# Designing a minibinder for a JAB domain protein

The target is a JAB domain-containing protein from Micromonosporaceae, possibly one domain of a longer chain.

Target sequence: MMSEYPSPAQLALVYAHAADAYPVECCGFIRASDVRRCVNVLDELHRARPAEYRTAATGYAFGVADLRELSDSFDSDDPVRVVYHSHPDVGAYFSAEDARYAVFEGQPVHPVDHLVVDATAEGVRGARLFRFDPAIGAYAAAATYDAPHPAVLP

Our 63-residue binder starts as: NLGIFTDEEKRDGVELYLRYVAKFDKEKAEEIREMLRKMSPEEQREFMNELMEPYLEIYYPAR

Here is the predicted structure of the unmutated complex.
Amino acid sequence: MMSEYPSPAQLALVYAHAADAYPVECCGFIRASDVRRCVNVLDELHRARPAEYRTAATGYAFGVADLRELSDSFDSDDPVRVVYHSHPDVGAYFSAEDARYAVFEGQPVHPVDHLVVDATAEGVRGARLFRFDPAIGAYAAAATYDAPHPAVLP
Amino acid sequence: NLGIFTDEEKRDGVELYLRYVAKFDKEKAEEIREMLRKMSPEEQREFMNELMEPYLEIYYPAR
């Protein structure tokens, strides 16, 4: 299964972000021109409504300005292709929580693939790409990526 | 109203909500935009606060 995004260079940037943010979930955008690290604002939402929102250790959320940029990109010549986030210590699966964030009333909230990074205290273990399948109304596994090579370290 | 959104963030959130509505019902989205254009600034502020609730349901779903 082949995907143009992430490229190996983009994946390395994503892995660096996930490692830097551990043990907090990171999130960001992948487009042809760059990999953009975003701020995970879920702790802010959690502080405002702790009964309704998880912390940034177990979830992620984009701020409104980042969501506006994401939406604007789809009308541009450089649309966001992949949204990524990391999972500290739980593996690169597409959770029920991820699905709630990615799908609303049976439709993808954003027309993008989702990349989930498996981050641990010992380093990043790999990633999986998920793509919306309209036949089932859900995101399904589309690609799997290996852990970073040891020679690619900051 | 969470109280954590600035006025600029509320304008962005309402725009995002209207773009979402337009995916399925362009006429409804335009109707809402026209209603907003006819409102006073105080009425707009109140209506935009109301629109932030469906915005939150789509973009910040609760657990």
């Amino acid at each position: 299964m082949m995907s143009e995004y992430p490229s190996p260079a983009q994946l390395a940037l994503v892995y660096a972000h996930a490692a830097d943010a551990y043990p907090v979930e990171c999130c960001g955008f992948i487009r042809a021109s760059d990999v953009r690290r975003c701020v995970n604002v879920l702790d802010e939402l959690h502080r405002a409504r702790p009964a309704e929102y998880r912390t940034a250790a177990t979830g992620y959320a984009f701020g409104v300005a980042d969501l506006r940029e994401l939406s604007d990109s789809f009308d541009s010549d450089d649309p966001v292709r992949v949204v990524y986030h990391s999972h500290p210590d739980v593996g690169a699966y597409f959770s029920a929580e991820d699905a709630r964030y990615a799908v609303f009333e049976g439709q993808p909230v954003h027309p993008v693939d989702h990349l989930v990074v498996d981050a641990t205290a010992e380093g990043v273990r790999g990633a999986r790409l998920f793509r919306f399948d309209p036949a089932i109304g859900a995101y399904a596994a589309a690609a799997t990526y290996d852990a970073p090579h040891p020679a690619v370290l900051p | 109203n969470l109280g954590i959104f600035t006025d600029e963030e509320k304008r962005d959130g309402v725009e995002l909500y209207l773009r979402y509505v337009a995916k399925f019902d362009k006429e409804k989205a335009e109707e809402i935009r026209e209603m907003l254009r006819k409102m006073s600034p105080e009425e707009q502020r109140e209506f935009m606060n109301e629109l932030m609730e469906p915005y939150l349901e789509i973009y910040y779903p609760a657990r």

The target's site combines hydrophobic residues such as Leu45, Val64, Leu67 and Phe104 with charged ones such as Arg49, Arg68 and Asp72. All structures and binding effects here are computational predictions, with no experimental measurements behind them. Each design mutates the template, the best binder so far, and is compared with it.

## The N-terminal loop and first helix

We begin with Leu2Ile/Phe24Asn. Leu2, in the binder's opening loop, rests on target Arg49, and Phe24, in the first helix, on target Gln107. Predicted binding is essentially unchanged, so the template stays. Ile2 only grazes Arg49 and Asn24 finds no stable partner, suggesting that neither original contact contributes much.

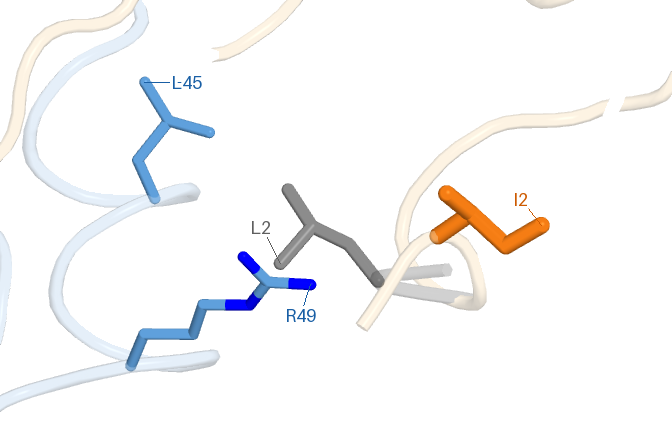
Leu2Ile near target Leu45 and Arg49, with the old side chain gray, the new one orange and target residues blue. Here and below, any dashes link polar atoms that lie close in one sampled model; only those that persist from model to model count as bonds in the text.

Glu9Gly/Asp12Arg alters the first helix, where Glu9 lies against target Val64 and Asp12 forms a salt bridge with target Arg68. Predicted binding is sharply reduced, and no reliable bound structure emerges. Arginine would face a like charge and glycine may loosen the helix, so either could be responsible.

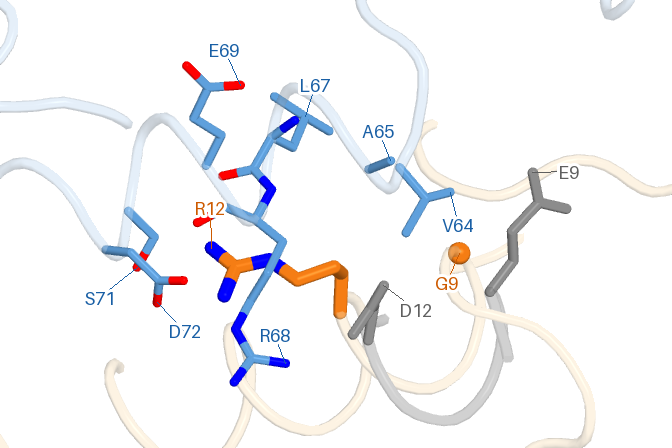
Glu9Gly/Asp12Arg overlaid on the earlier pose, near target Val64, Leu67 and Arg68.

Further along this helix, Arg19Met replaces a residue that lies against target Arg68 despite their like charges, hydrogen-bonds to Ser71 and forms a salt bridge with Asp72. The mutation reduces predicted binding. Methionine merely touches Ser71, so the lost polar interactions probably outweigh any relief from repulsion.

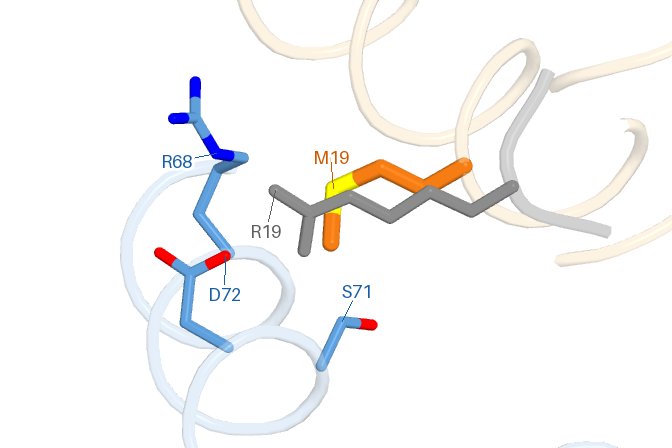
Arg19Met beside target Arg68, Ser71 and Asp72.

Arg19Gln puts a neutral polar group in place of the same arginine, the partner of target Ser71 and Asp72. Predicted binding is greatly reduced. Glutamine keeps a hydrogen bond to Ser71, while binder Tyr60 loses its packing on target Val64. Both replacements give up the Asp72 salt bridge, which points to the value of a long, positive side chain.

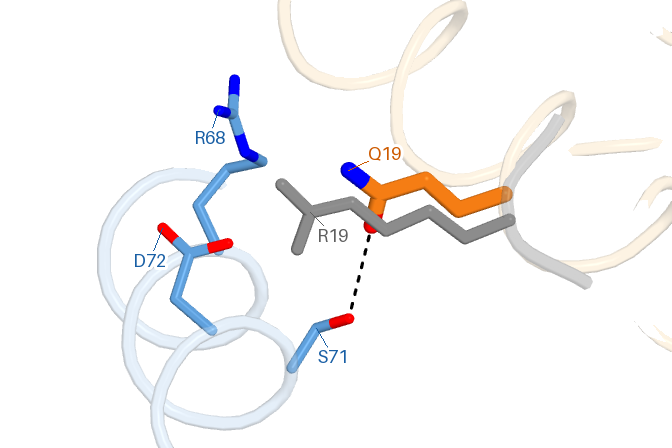
Arg19Gln beside target Arg68, Ser71 and Asp72.

## The C-terminal end and the target's Phe104 region

Pro61Met changes the binder's tail, where proline sits against target Arg100 and Tyr101. The result is strongly reduced predicted binding, with no dependable placement on the target. Proline restricts the backbone, and a flexible methionine may leave the tail less ready to dock.

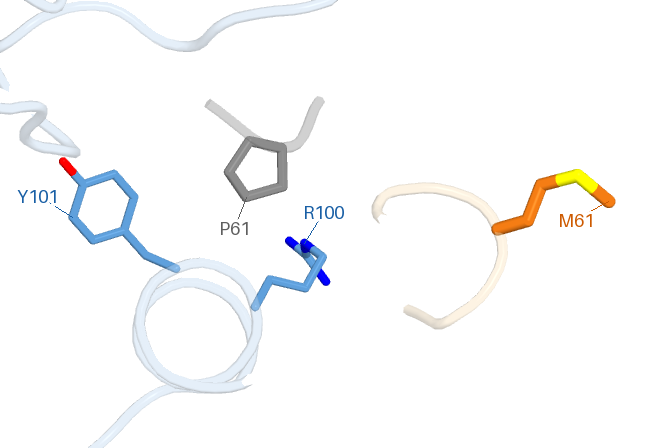
Pro61Met overlaid on the earlier pose, by target Arg100 and Tyr101.

Next comes Ile58Tyr/Tyr60Phe. Ile58, in the third helix, touches target Phe104 and Val109. Tyr60, in the tail, nestles among target Leu45, Tyr53, Ala61, Val64 and Leu67 and hydrogen-bonds to the backbone of Phe62 and Val64. Predicted binding is reduced by a wide margin. Tyr58 keeps the same partners, but Phe60, lacking a hydroxyl, loses those hydrogen bonds. That loss is a plausible cause, though extra bulk at 58 could also matter.

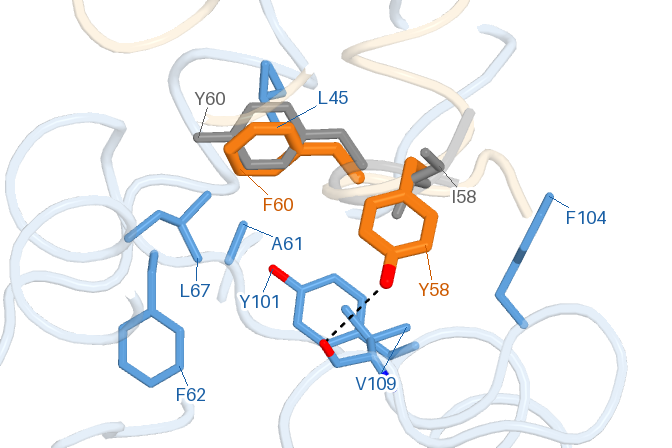
Ile58Tyr/Tyr60Phe among target Leu45, Phe62, Leu67, Phe104 and Val109.

Phe24Lys swaps the first-helix ring that touches target Gln107 for a positive charge. Predicted binding is improved, and this design becomes the template. Lys24 forms a salt bridge with target Glu105, and binder Tyr20 gains a hydrogen bond to the same glutamate. These apparently more than repay binder Lys23's lost hydrogen bond to the target's Val109 backbone.

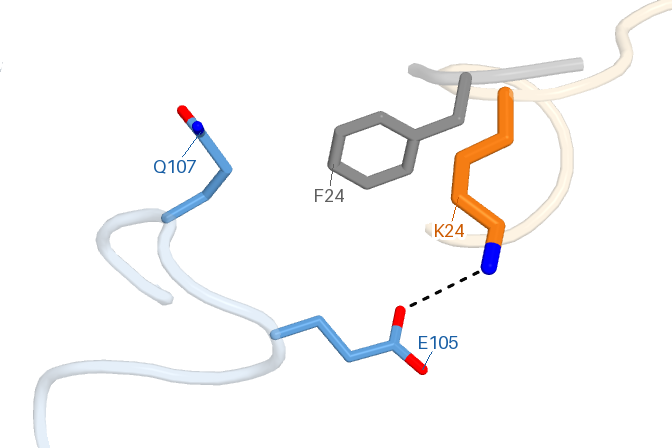
Phe24Lys near target Glu105 and Gln107.

## Hydrophobic contacts along the site

In Ile4Leu/Ile58Val, the opening loop's Ile4 only brushes target Glu44, Leu45 and Ala48, while Ile58 rests on target Phe104. The pair reduces predicted binding. Leu4 settles against Leu45 and Val58 still reaches Phe104, but binder Asn1 loses its backbone hydrogen bond to target Arg49. Either a shifted loop or the smaller valine could account for the decline.

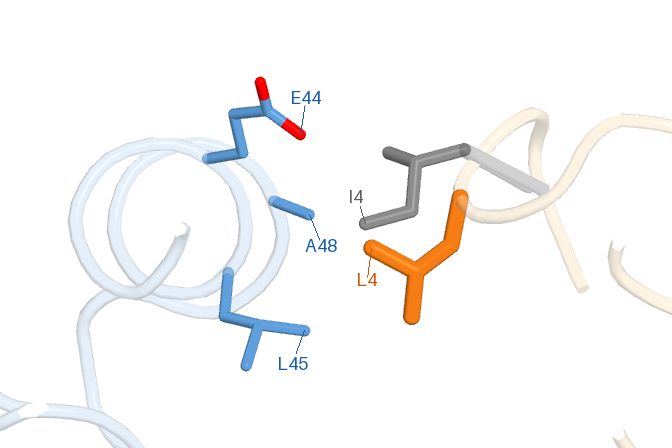
Ile4Leu beside target Glu44, Leu45 and Ala48.

Leu2Gln/Ile4Leu repeats the mutation at the lightly touching Ile4 and also replaces Leu2, which in this template contacts target Arg49 and Tyr53. Predicted binding is about level, and the template is kept. Gln2 hardly reaches Arg49, while Leu4 meets target Leu45 and Ala48. Leucine seems tolerable at 4, casting suspicion on Ile58Val in the previous design without proving it responsible.

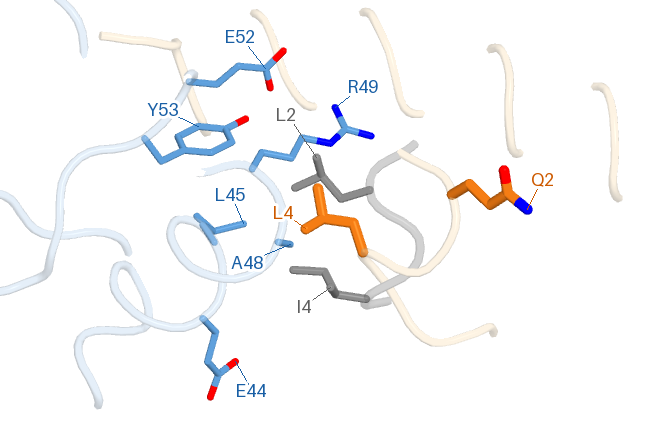
Leu2Gln/Ile4Leu near target Leu45, Ala48, Arg49 and Tyr53.

Phe5Glu/Leu16Val changes a loop residue lying on target Val64 and a first-helix residue lying on target Leu67 and Arg68. Predicted binding is severely reduced, and the complex cannot be modelled with confidence. A charge against Val64 is probably costly, and valine is shorter and less suited to helices than leucine, but their effects cannot be separated.

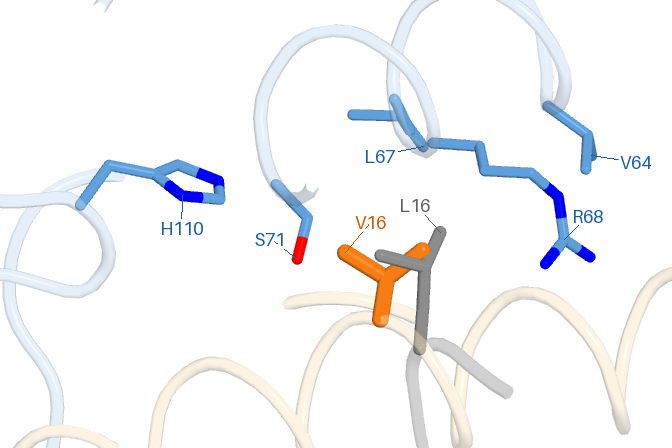
Leu16Val near target Val64, Leu67 and Arg68.

## Around the target's Arg68 and Leu67

Glu15Met removes a first-helix acid that leans on target Arg68. Here predicted binding is reduced. Methionine still touches Arg68, but binder Asp12 and Arg19 no longer pack against it. The glutamate's negative charge may help hold that arginine among its binder neighbors.

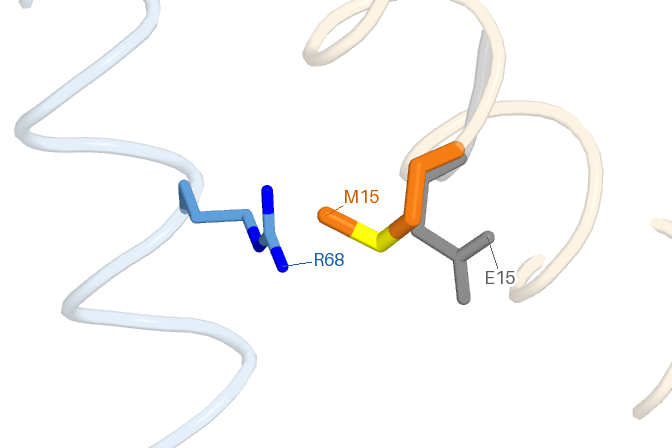
Glu15Met beside target Arg68.

Lys24Phe/Tyr59Phe replaces the lysine paired with target Glu105 and trims the hydroxyl from Tyr59, a third-helix residue touching target Leu67, Val109 and His110. This combination yields reduced predicted binding. Phe59 keeps those contacts, whereas Phe24 has no lasting partner and binder Tyr20 loses its hydrogen bond to Glu105. Undoing the earlier gain could explain the result, leaving the hydroxyl's role uncertain.

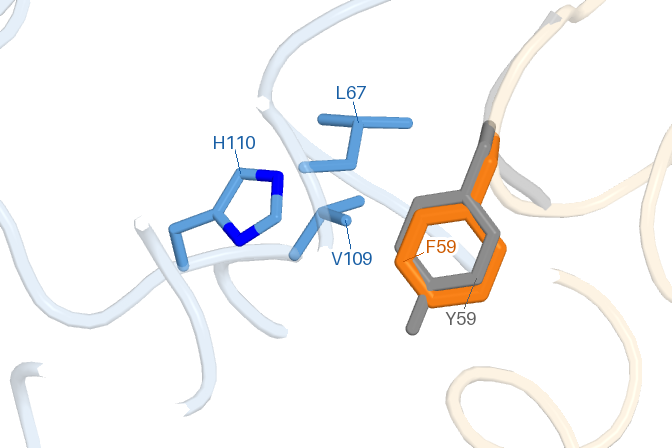
Tyr59Phe against target Leu67, Val109 and His110.

## The third helix and the terminal loops

Pro61Ile puts a branched hydrophobic side chain in the tail, where the template's proline rests on target Tyr101. Predicted binding is drastically reduced, with no trustworthy bound arrangement. Since methionine fared similarly, proline's shape and backbone constraint probably matter more than hydrophobicity.

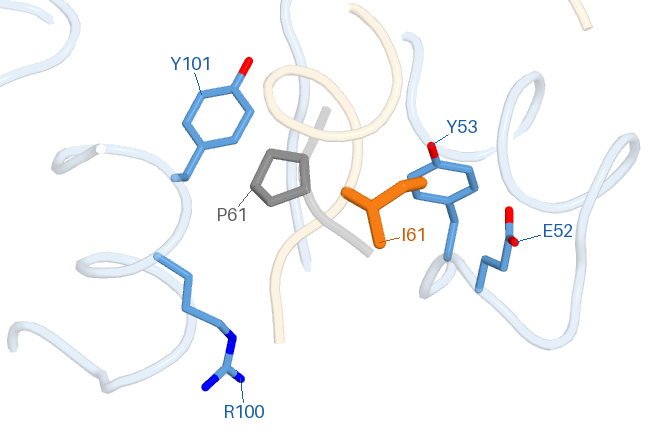
Pro61Ile overlaid on the earlier pose, near target Tyr53, Arg100 and Tyr101.

Ile58Phe/Arg63Gln alters the helix residue on target Phe104 and the binder's last residue, which lies against target Glu52 and shares a backbone hydrogen bond with it. Together they leave predicted binding much reduced. Phe58 touches target Phe104 and Val109, and Gln63 keeps the backbone bond but packs on target Arg54 instead. Binder Tyr59 loses Val109, and binder Tyr20 loses Glu105. The larger ring may displace its neighbors, although removing a positive charge near Glu52 could contribute.

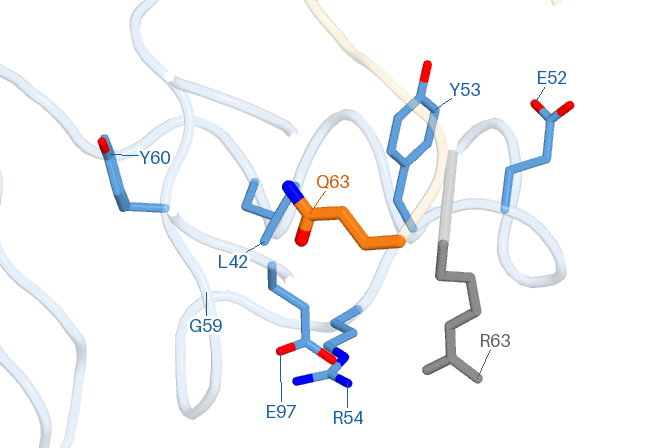
Arg63Gln near target Glu52, Tyr53 and Arg54.

Glu57Val changes a third-helix residue that only skims target Phe104. Predicted binding is heavily reduced, and no convincing complex forms in the model. So faint a contact does not explain this; valine may disturb the end of the helix that positions the tail.

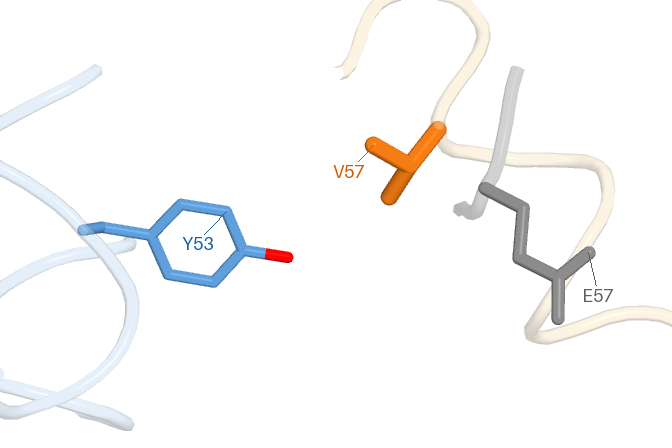
Glu57Val overlaid on the earlier pose, with target Tyr53.

Asn1Asp/Tyr55Phe changes the binder's first residue, whose backbone hydrogen-bonds to target Arg49, and a third-helix ring lying on target Val64. With this pair, predicted binding is improved, and both mutations enter the template. Both contacts persist, so they offer no clear explanation. Aspartate may complement Arg49's charge and phenylalanine may better suit the nonpolar Val64, but neither is tested alone.

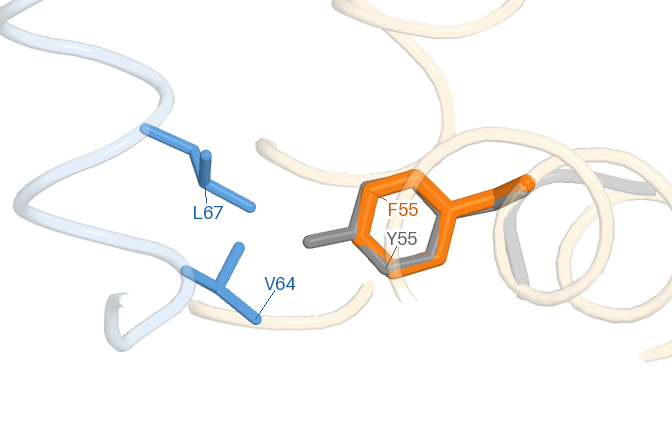
Tyr55Phe beside target Val64 and Leu67.

## What the target wants

The best design overall is Asn1Asp/Phe24Lys/Tyr55Phe, with predicted binding greatly improved over the start and a confidently modelled interface.

Its sequence: DLGIFTDEEKRDGVELYLRYVAKKDKEKAEEIREMLRKMSPEEQREFMNELMEPFLEIYYPAR

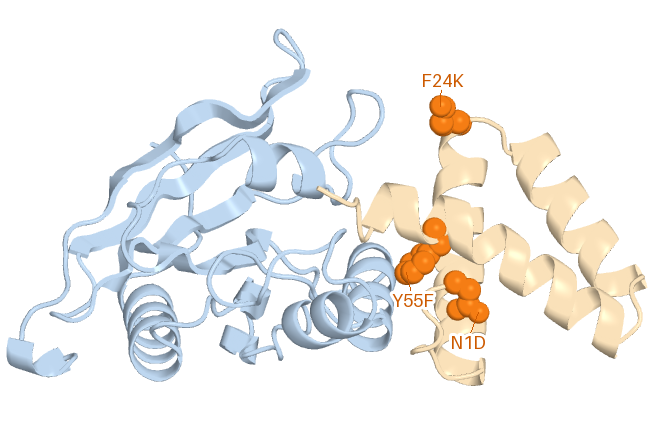
The whole final complex, with the target pale blue, the binder pale orange and side chains that differ from the start as orange spheres.

The predictions favor a hydrophobic center: binder Phe5, Leu16, Phe55 and Tyr59 covering target Val64 and Leu67, and a medium-sized Ile58 on target Phe104. In the binder's tail, they favor Tyr60, which combines ring packing with hydrogen bonds to the target backbone, followed by a rigid Pro61.

Around that center, they favor complementary charges: acidic binder residues at 12 and 15 beside target Arg68, arginine at 19 for target Asp72, and lysine at 24 for target Glu105. Binder positions 2 and 4 appear more forgiving.

The clearest things to avoid are replacing the binder's Arg19 or Pro61, putting methionine at 15, or putting valine at 57. Paired mutations also suggest caution about resizing Ile58, removing Tyr60's hydroxyl, adding charge at 5 or reversing it at 12.